# Designing a minibinder against acyl carrier protein

The target was a bacterial acyl carrier protein.

Target sequence: MSHQSESEEHALTDKETIVKELKKVLVEDLFVSIPEGEIKLEDSIASDLGVDSVGLIELVTILEEKYGIEISSDEAASENLRTLDRLSSLVLAKIAARGDEPVVSESRG

Starting binder sequence: SNEKERLKREIREKHEEIIELLREYEAASPSEEPRIARKIQEVLLEIFELIEELKEEGDEEDVLEIEEEPGFLANLLEAYKIVRKFQ

Backbone model:
Amino acid sequence: MSHQSESEEHALTDKETIVKELKKVLVEDLFVSIPEGEIKLEDSIASDLGVDSVGLIELVTILEEKYGIEISSDEAASENLRTLDRLSSLVLAKIAARGDEPVVSESRG
Amino acid sequence: SNEKERLKREIREKHEEIIELLREYEAASPSEEPRIARKIQEVLLEIFELIEELKEEGDEEDVLEIEEEPGFLANLLEAYKIVRKFQ
């Protein structure tokens, strides 16, 4: 049990947590054949992990739902989806930017 | 004999159809959006099926060639999000 995780609520989700969750999504939802523990930050999601365009589309939509974020087509087509390192950084940045906004559908002028 | 090249040509043609449908969707009124989304869905499914056929020809480099073409992933993702909106 992590004895400091609860006191770190200021950082809602950190990069290490996102990376761990991304690895689970890759194995459990996208069926990457490499064991979760052997997936590295620098692995290319496409060429090293074998995720094709269909899989990348699924990955983006899963992450959008999981974290309540929006990843634009331009962001997804950039270098952001090349590796877990870059993807986790994008997700972290989107979460941080979203932190100022409640659910989008509410009374905002 | 050049089944791989035929498949790549067809995927590129369908990708161009997606580009045109995305433009049509962007210009469409809300009442027309569901009709255009159904067309996008049909073309997307054709592209996914063609990609699977290209993969079955056993050449990962041919698939990468297509998927790395400018705009391919971005346009398919945008199209996919539109289809999901109307599911």

All structures and effects on binding were predicted by computer, and none was measured.

## The binder's fourth helix

The first trial put glutamine in place of the binder's Lys81 and gave a predicted loss. Lysine had formed a salt bridge with the target's Glu64 and a hydrogen bond to the backbone of its Ile71. Glutamine, shorter and uncharged, made only a hydrogen bond to Glu64, which suggested that charge, reach or both mattered here.

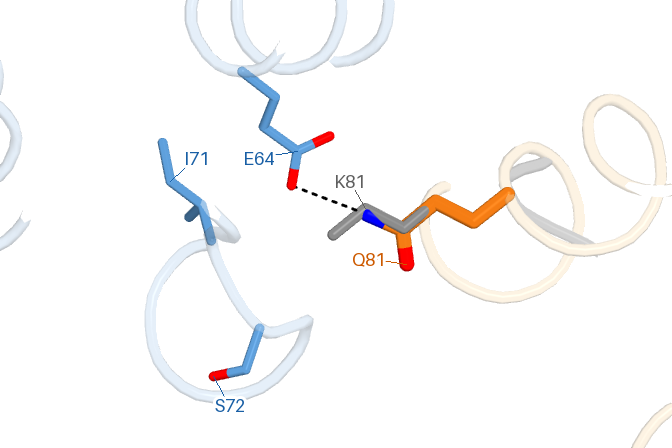
Glutamine (orange) in place of Lys81 (gray), with the target's Glu64, Ile71 and Ser72 in blue. Here and below, any dashes link polar atoms that lie close in one sampled model; the text goes by what most predictions agree on, which may be fewer bonds.

Tyrosine in place of the binder's Glu78 left the ranking about the same, and the starting design remained the current lead. A backbone hydrogen bond to the target's Ser73 gave way to a glancing contact, apparently at little cost.

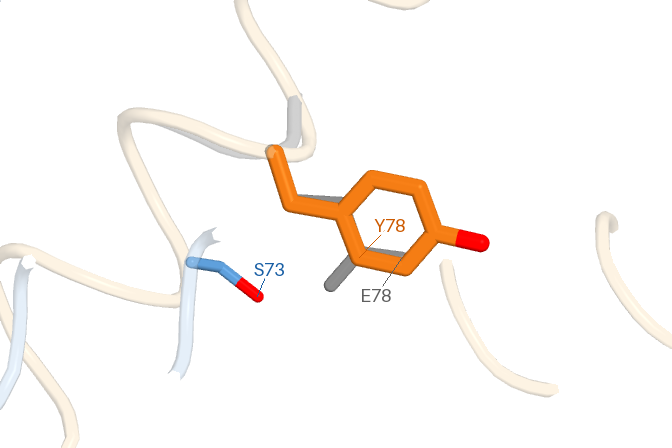
Tyrosine in place of Glu78, with the target's Ser73.

With methionine in place of the binder's Leu73, the design ranked lower. Both side chains lay against the target's Ser53 and Leu56, and methionine also reached its Ala77. The binder's Glu67 even ceased to crowd the like-charged Asp52 of the target, so the contacts did not explain the loss.

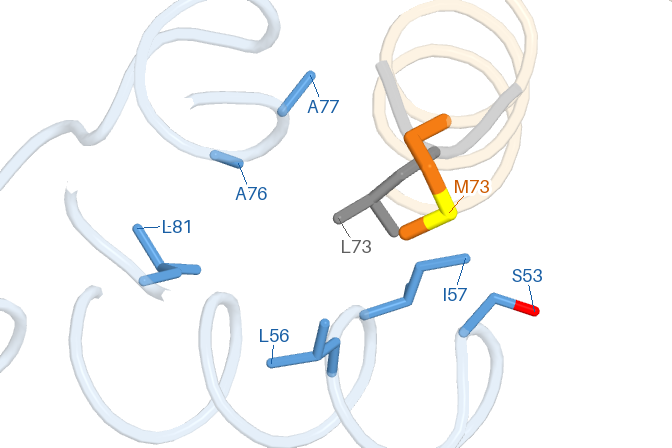
Methionine in place of Leu73, with target residues including Ser53, Leu56 and Ala77.

Histidine in place of the binder's Arg84 was predicted to weaken binding. Arginine had rested against the target's Thr61, hydrogen-bonded to it and formed a salt bridge with its Glu65. Histidine, shorter and mostly neutral, held no lasting contact, although this trial alone could not show whether losing arginine or introducing histidine was the problem.

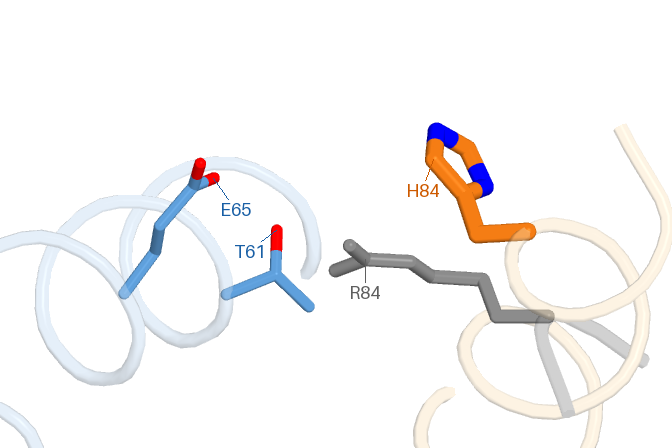
Histidine in place of Arg84, with the target's Thr61 and Glu65.

The next trial combined four binder mutations: valine in place of both Ile51 and Phe72, glycine in place of Ala74, and arginine in place of Lys81. The predicted effect was negative. The valines lost light contacts with the target's Ser53, and glycine gave up packing and a backbone hydrogen bond at its Ser73. Arginine preserved lysine's links to the target's Glu64 and Ile71. Elsewhere, the binder's Leu77 left the target's Ile57, and the binder's Arg84 lost its hydrogen bond. Smaller side chains and a flexible glycine may have loosened the fit, but no single mutation could be blamed.

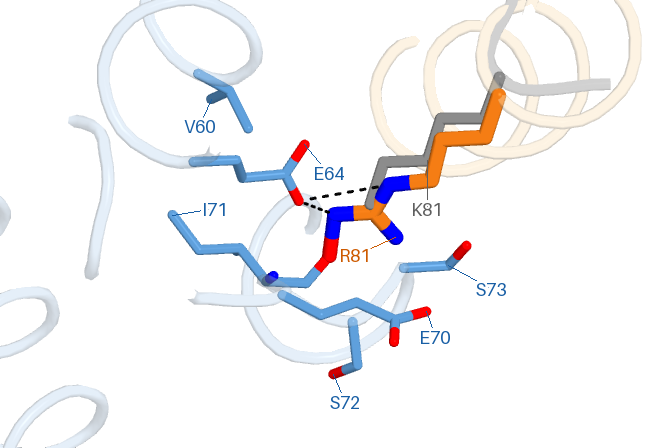
Arginine in place of Lys81, with target residues including Glu64 and Ile71.

Histidine in place of the binder's Tyr80 brought a predicted gain, and this design became the current lead. Tyrosine had leaned on the target's Ile57 and Thr61. Histidine stayed against Ile57 and hydrogen-bonded to Thr61, while the binder's Arg84 lost its own bond to that threonine. A compact ring bearing nitrogen atoms plausibly suited a spot where a hydrophobic side chain adjoined a hydroxyl group.

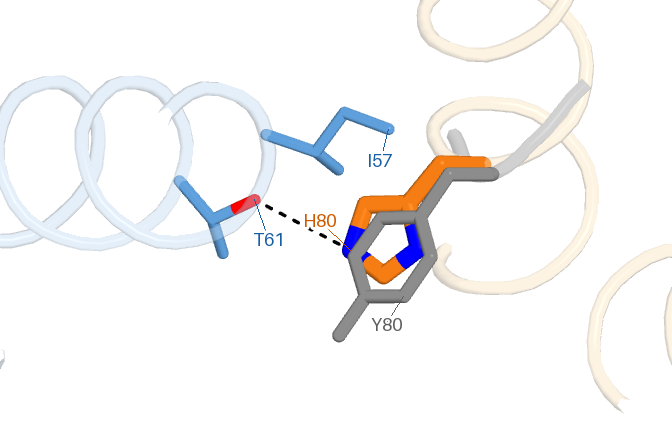
Histidine in place of Tyr80, with the target's Ile57 and Thr61.

Tried alone on this new lead, valine in place of the binder's Phe72 was predicted to destabilize the complex. Only a faint contact with the target's Ser53 disappeared, hardly enough to explain the result. The large ring may have supported the binder's own fold.

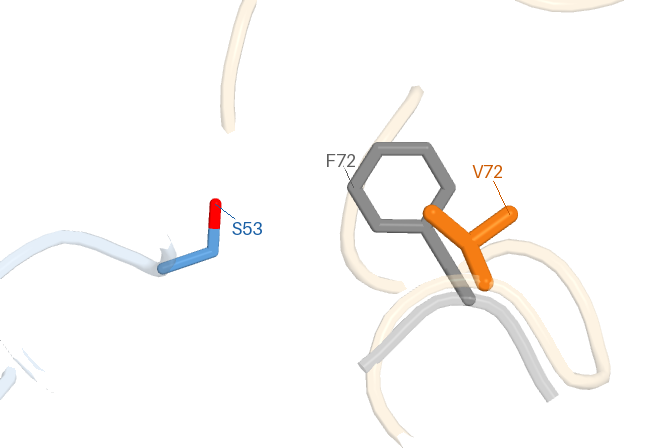
Valine in place of Phe72, with the target's Ser53.

Valine in place of the binder's Leu77 ranked lower. Leucine had covered the target's hydrophobic Ile57 and Val60, whereas valine met its smaller Ser73 and Ala76. The shorter side chain probably could not reach the hydrophobic patch, and easing a repulsion between the binder's Glu52 and the target's Asp52 did not compensate.

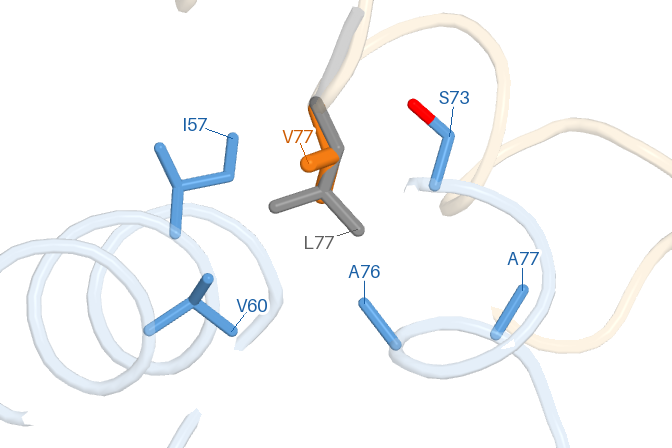
Valine in place of Leu77, with target residues including Ile57, Val60, Ser73 and Ala76.

Phenylalanine in place of the binder's Leu76 produced a large predicted loss. The ring kept leucine's contact with the target's Ile57 and added its Ser53 and Val54. However, the binder's Phe48 lost its hold on Ile57, and its His80 no longer bonded to the target's Thr61. The binder's Arg84 regained that threonine bond but lost its salt bridge to the target's Glu65. The added bulk seemed to win contacts by displacing well-placed neighbors.

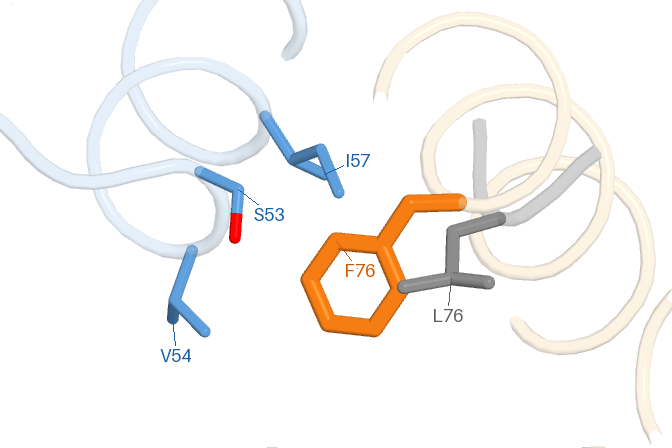
Phenylalanine in place of Leu76, with the target's Ser53, Val54 and Ile57.

## The third helix and the charged end of the fourth

Phenylalanine in place of the binder's Glu60, on the third helix, was predicted to strengthen binding, and it joined His80 in the current lead. Glutamate had made no stable contact, but the ring settled onto the target's loop at Gly50, Val51 and Asp52. The binder's Leu64 also came to rest on the target's Ala46 and Ser47, although the binder's Arg84 lost its bridge to the target's Glu65. Glycine leaves a loop's backbone accessible to a flat ring, and the gain probably came from this wider interface.

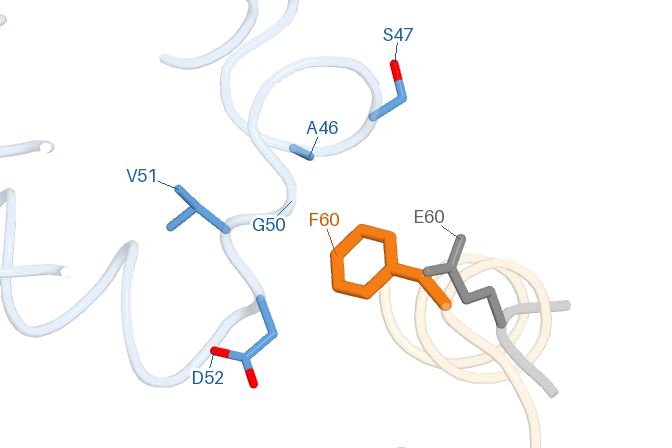
Phenylalanine in place of Glu60, with the target's Ala46, Ser47, Gly50, Val51 and Asp52.

On the fourth helix, methionine in place of the binder's Lys81 ranked far lower. In the current lead, lysine bonded to the target's Glu64 and Ile71 and also lay against its Ser72. Methionine only grazed these residues and the adjacent Ser73. Because it is nearly as long as lysine, the loss pointed to the missing charged amino group.

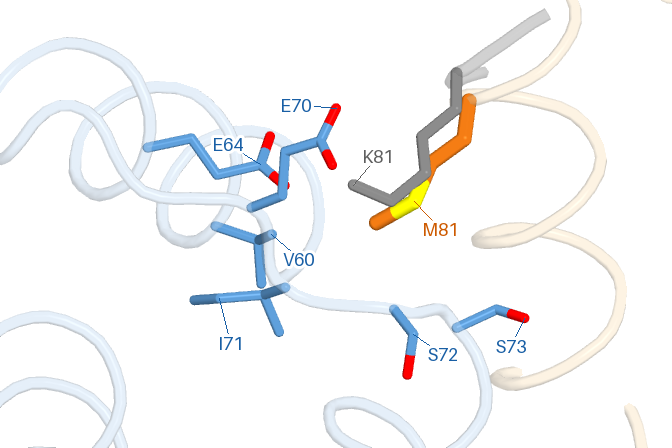
Methionine in place of Lys81, with target residues including Glu64, Ile71 and Ser72.

Valine in place of the binder's Arg84 made little predicted difference and was not kept. Arginine had by then paired with the target's Glu64, while touching and hydrogen-bonding to its Thr61. Valine lost all of this, so those contacts appeared dispensable in this lead. The earlier loss with histidine may have reflected that particular residue or the different background.

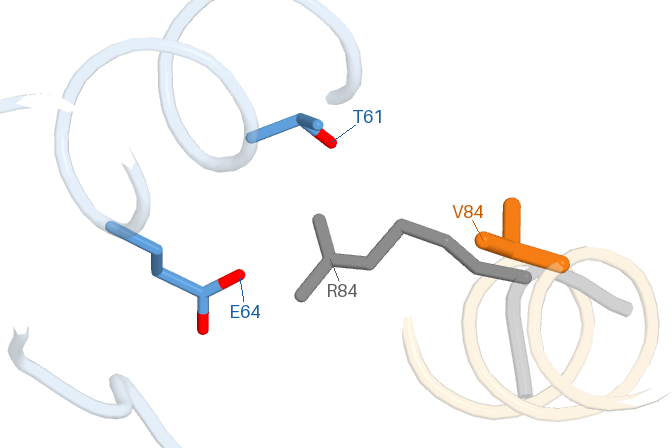
Valine in place of Arg84, with the target's Thr61 and Glu64.

## Across the second, third and fourth helices

One trial gave the binder isoleucine in place of Val63, phenylalanine in place of Leu73, tyrosine in place of Leu77 and alanine in place of Arg84. The predicted effect was neutral, and the current lead stood. Phe73 added the target's Ile57, Ala76 and Leu81 to leucine's contacts. Tyr77 left the target's Ile57, kept its Val60, spread over its Ile71 to Ser73 and Ala76, and hydrogen-bonded to its Glu64 and Ile71 backbone. Ile63, like valine, only brushed the target's Asp52, and Ala84 made no lasting contact. Meanwhile, the binder's Phe60 and Leu64 lost part of their packing, so gains and losses may have cancelled.

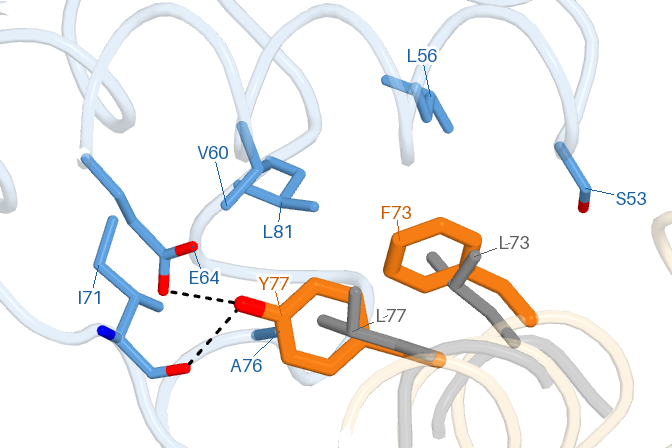
Tyrosine in place of Leu77 and phenylalanine in place of Leu73, with target residues including Leu56, Val60, Glu64 and Ile71.

Another gave the binder asparagine in place of Ile51, tyrosine in place of both Phe60 and Ala74, and valine in place of Lys81. Together they were predicted to destabilize the complex greatly. Asn51 and Tyr74 made hydrogen bonds to the target's Asp52 and Asp74, respectively. But Tyr60 left the loop, the binder's Leu64 came away too, and Val81 lacked lysine's salt bridge and backbone bond. Losing lysine was a likely contributor, though its share could not be separated.

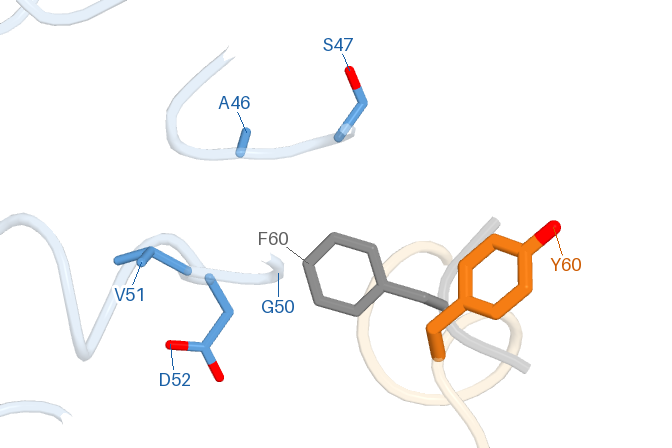
Tyrosine in place of Phe60, with target residues including Gly50, Val51 and Asp52.

Tryptophan in place of the binder's His80 ranked about level with the current lead, so histidine stayed. In this lead, histidine touched the target's Ile57 without its earlier bond to Thr61, whereas tryptophan made both contacts. The position evidently had room for a larger ring, and the hydrogen bond alone did not seem to decide the ranking.

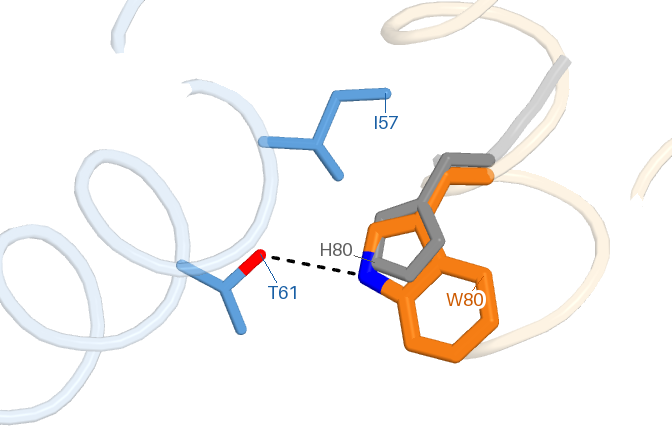
Tryptophan in place of His80, with the target's Ile57 and Thr61.

Glutamate in place of the binder's Lys81 was predicted to weaken binding sharply. The contacts with the target's Ile71 and Ser72 vanished, and the salt bridge to its Glu64 became a close pairing of negative charges. Turning attraction into repulsion was the likely cause.

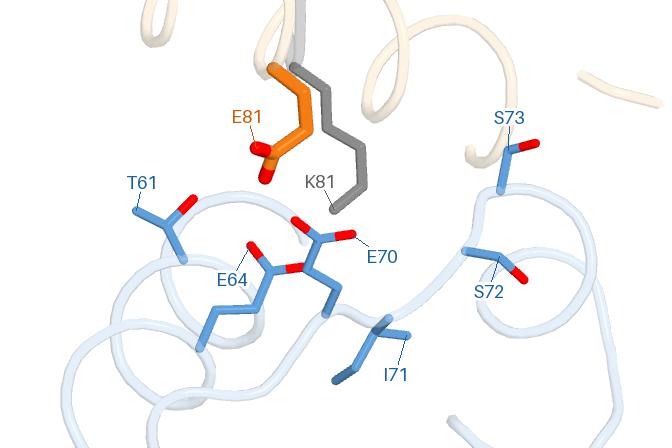
Glutamate in place of Lys81, with target residues including Glu64, Ile71 and Ser72.

The binder next received arginine in place of Glu53, alanine in place of Glu61, valine in place of Ile66 and phenylalanine in place of Leu73. The predicted effect was positive, and all four entered the current lead. The first three positions had no stable target contact before or after. Phe73 kept the target's Ser53 and Leu56 and extended to its hydrophobic Ile57, Ala76 and Leu81. The binder's Glu67 also stopped crowding the charge of the target's Asp52, while the binder's Lys81 and Arg84 lost some packing. Fuller hydrophobic packing was a plausible cause, as was a less negative binder facing an acidic target, but neither was tested alone.

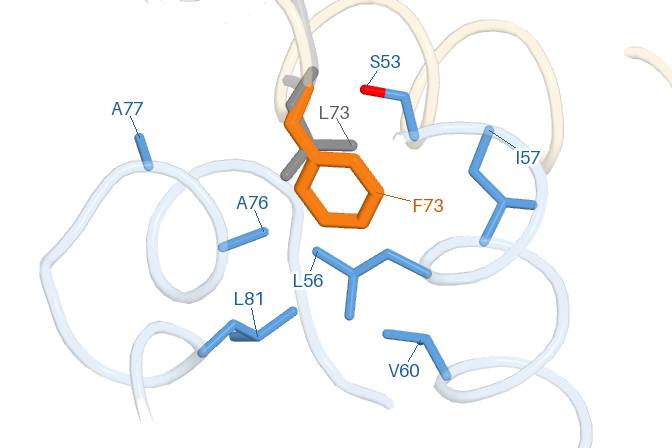
Phenylalanine in place of Leu73, with target residues including Leu56, Ile57, Ala76 and Leu81.

Threonine in place of the binder's Leu64 gave a predicted loss. Leucine had reached from the third helix to the target's Ala46 and Ser47. The shorter, more polar threonine held neither, which suggested that this patch contributed to the interface.

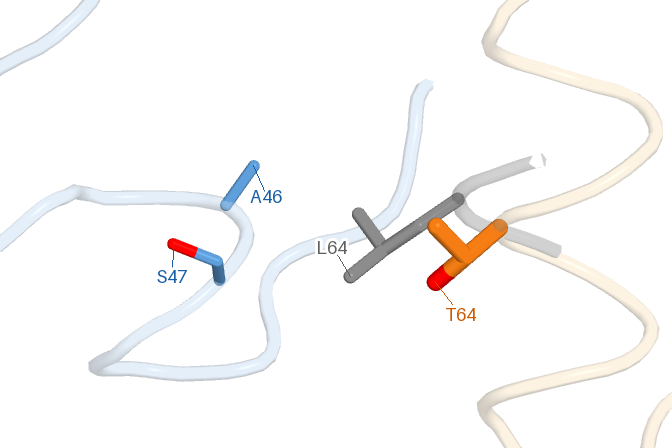
Threonine in place of Leu64, with the target's Ala46 and Ser47.

Aspartate in place of the binder's Glu78 left the prediction essentially unchanged and was not carried forward. It turned a slight contact with the target's Ser73 into a hydrogen bond, while the binder's Ala74 lost touch with the target's Ala77. As with tyrosine, this position seemed to matter little.

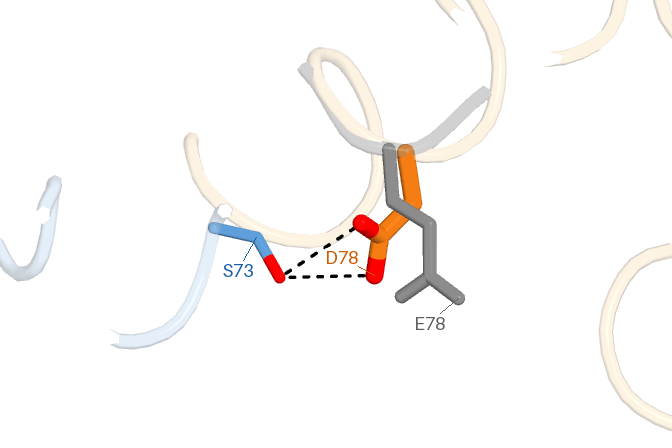
Aspartate in place of Glu78, with the target's Ser73.

## The whole interface

The best design carried Arg53, Phe60, Ala61, Val66, Phe73 and His80. It ranked far higher than the start, and its interface was predicted with confidence.

Final binder sequence: SNEKERLKREIREKHEEIIELLREYEAASPSEEPRIARKIQEVLLEIFELIERLKEEGDFADVLEVEEEPGFFANLLEAHKIVRKFQ

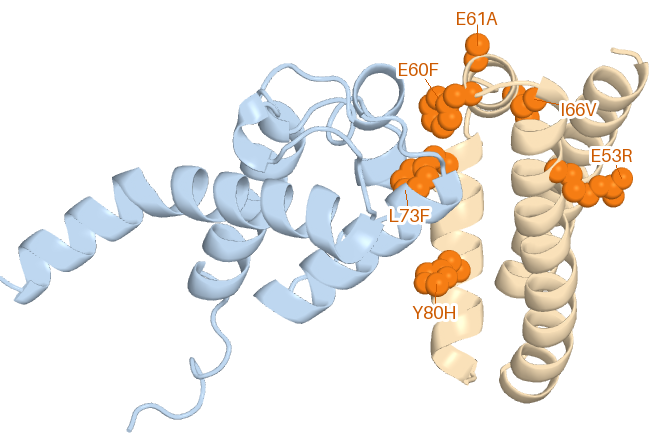
The final complex, with the target in pale blue, the binder in pale orange and side chains that differ from the start as orange spheres.

The predictions favored a hydrophobic center with polar groups around it. At the center, the binder's Phe48, Phe73 and Leu77 covered the target's Val54, Leu56, Ile57 and Val60, although Phe73 was only ever tried alongside other mutations. The binder's Phe60 and Leu64 widened this surface, placing an aromatic ring on the target's Gly50 to Asp52 loop and a long nonpolar side chain on its Ala46 and Ser47.

The clearest polar preference was for a long, positive side chain at binder position 81, reaching the target's Glu64 and Ile71 backbone. Binder position 80 favored histidine, with tryptophan about equal, beside the target's Ile57 and Thr61. The binder's Lys55 and Glu67 bonded to the target's Asp52 and Ser53, respectively, but were never varied. Binder position 78 was tolerant, and position 84 accepted valine, though histidine there ranked lower.

In the binder, the predictions argued against a neutral or negative residue at 81, phenylalanine at 76, methionine at 73, and short, branched side chains at 64, 72 or 77. Extra contacts alone did not ensure a predicted gain, especially when they came at the expense of existing ones.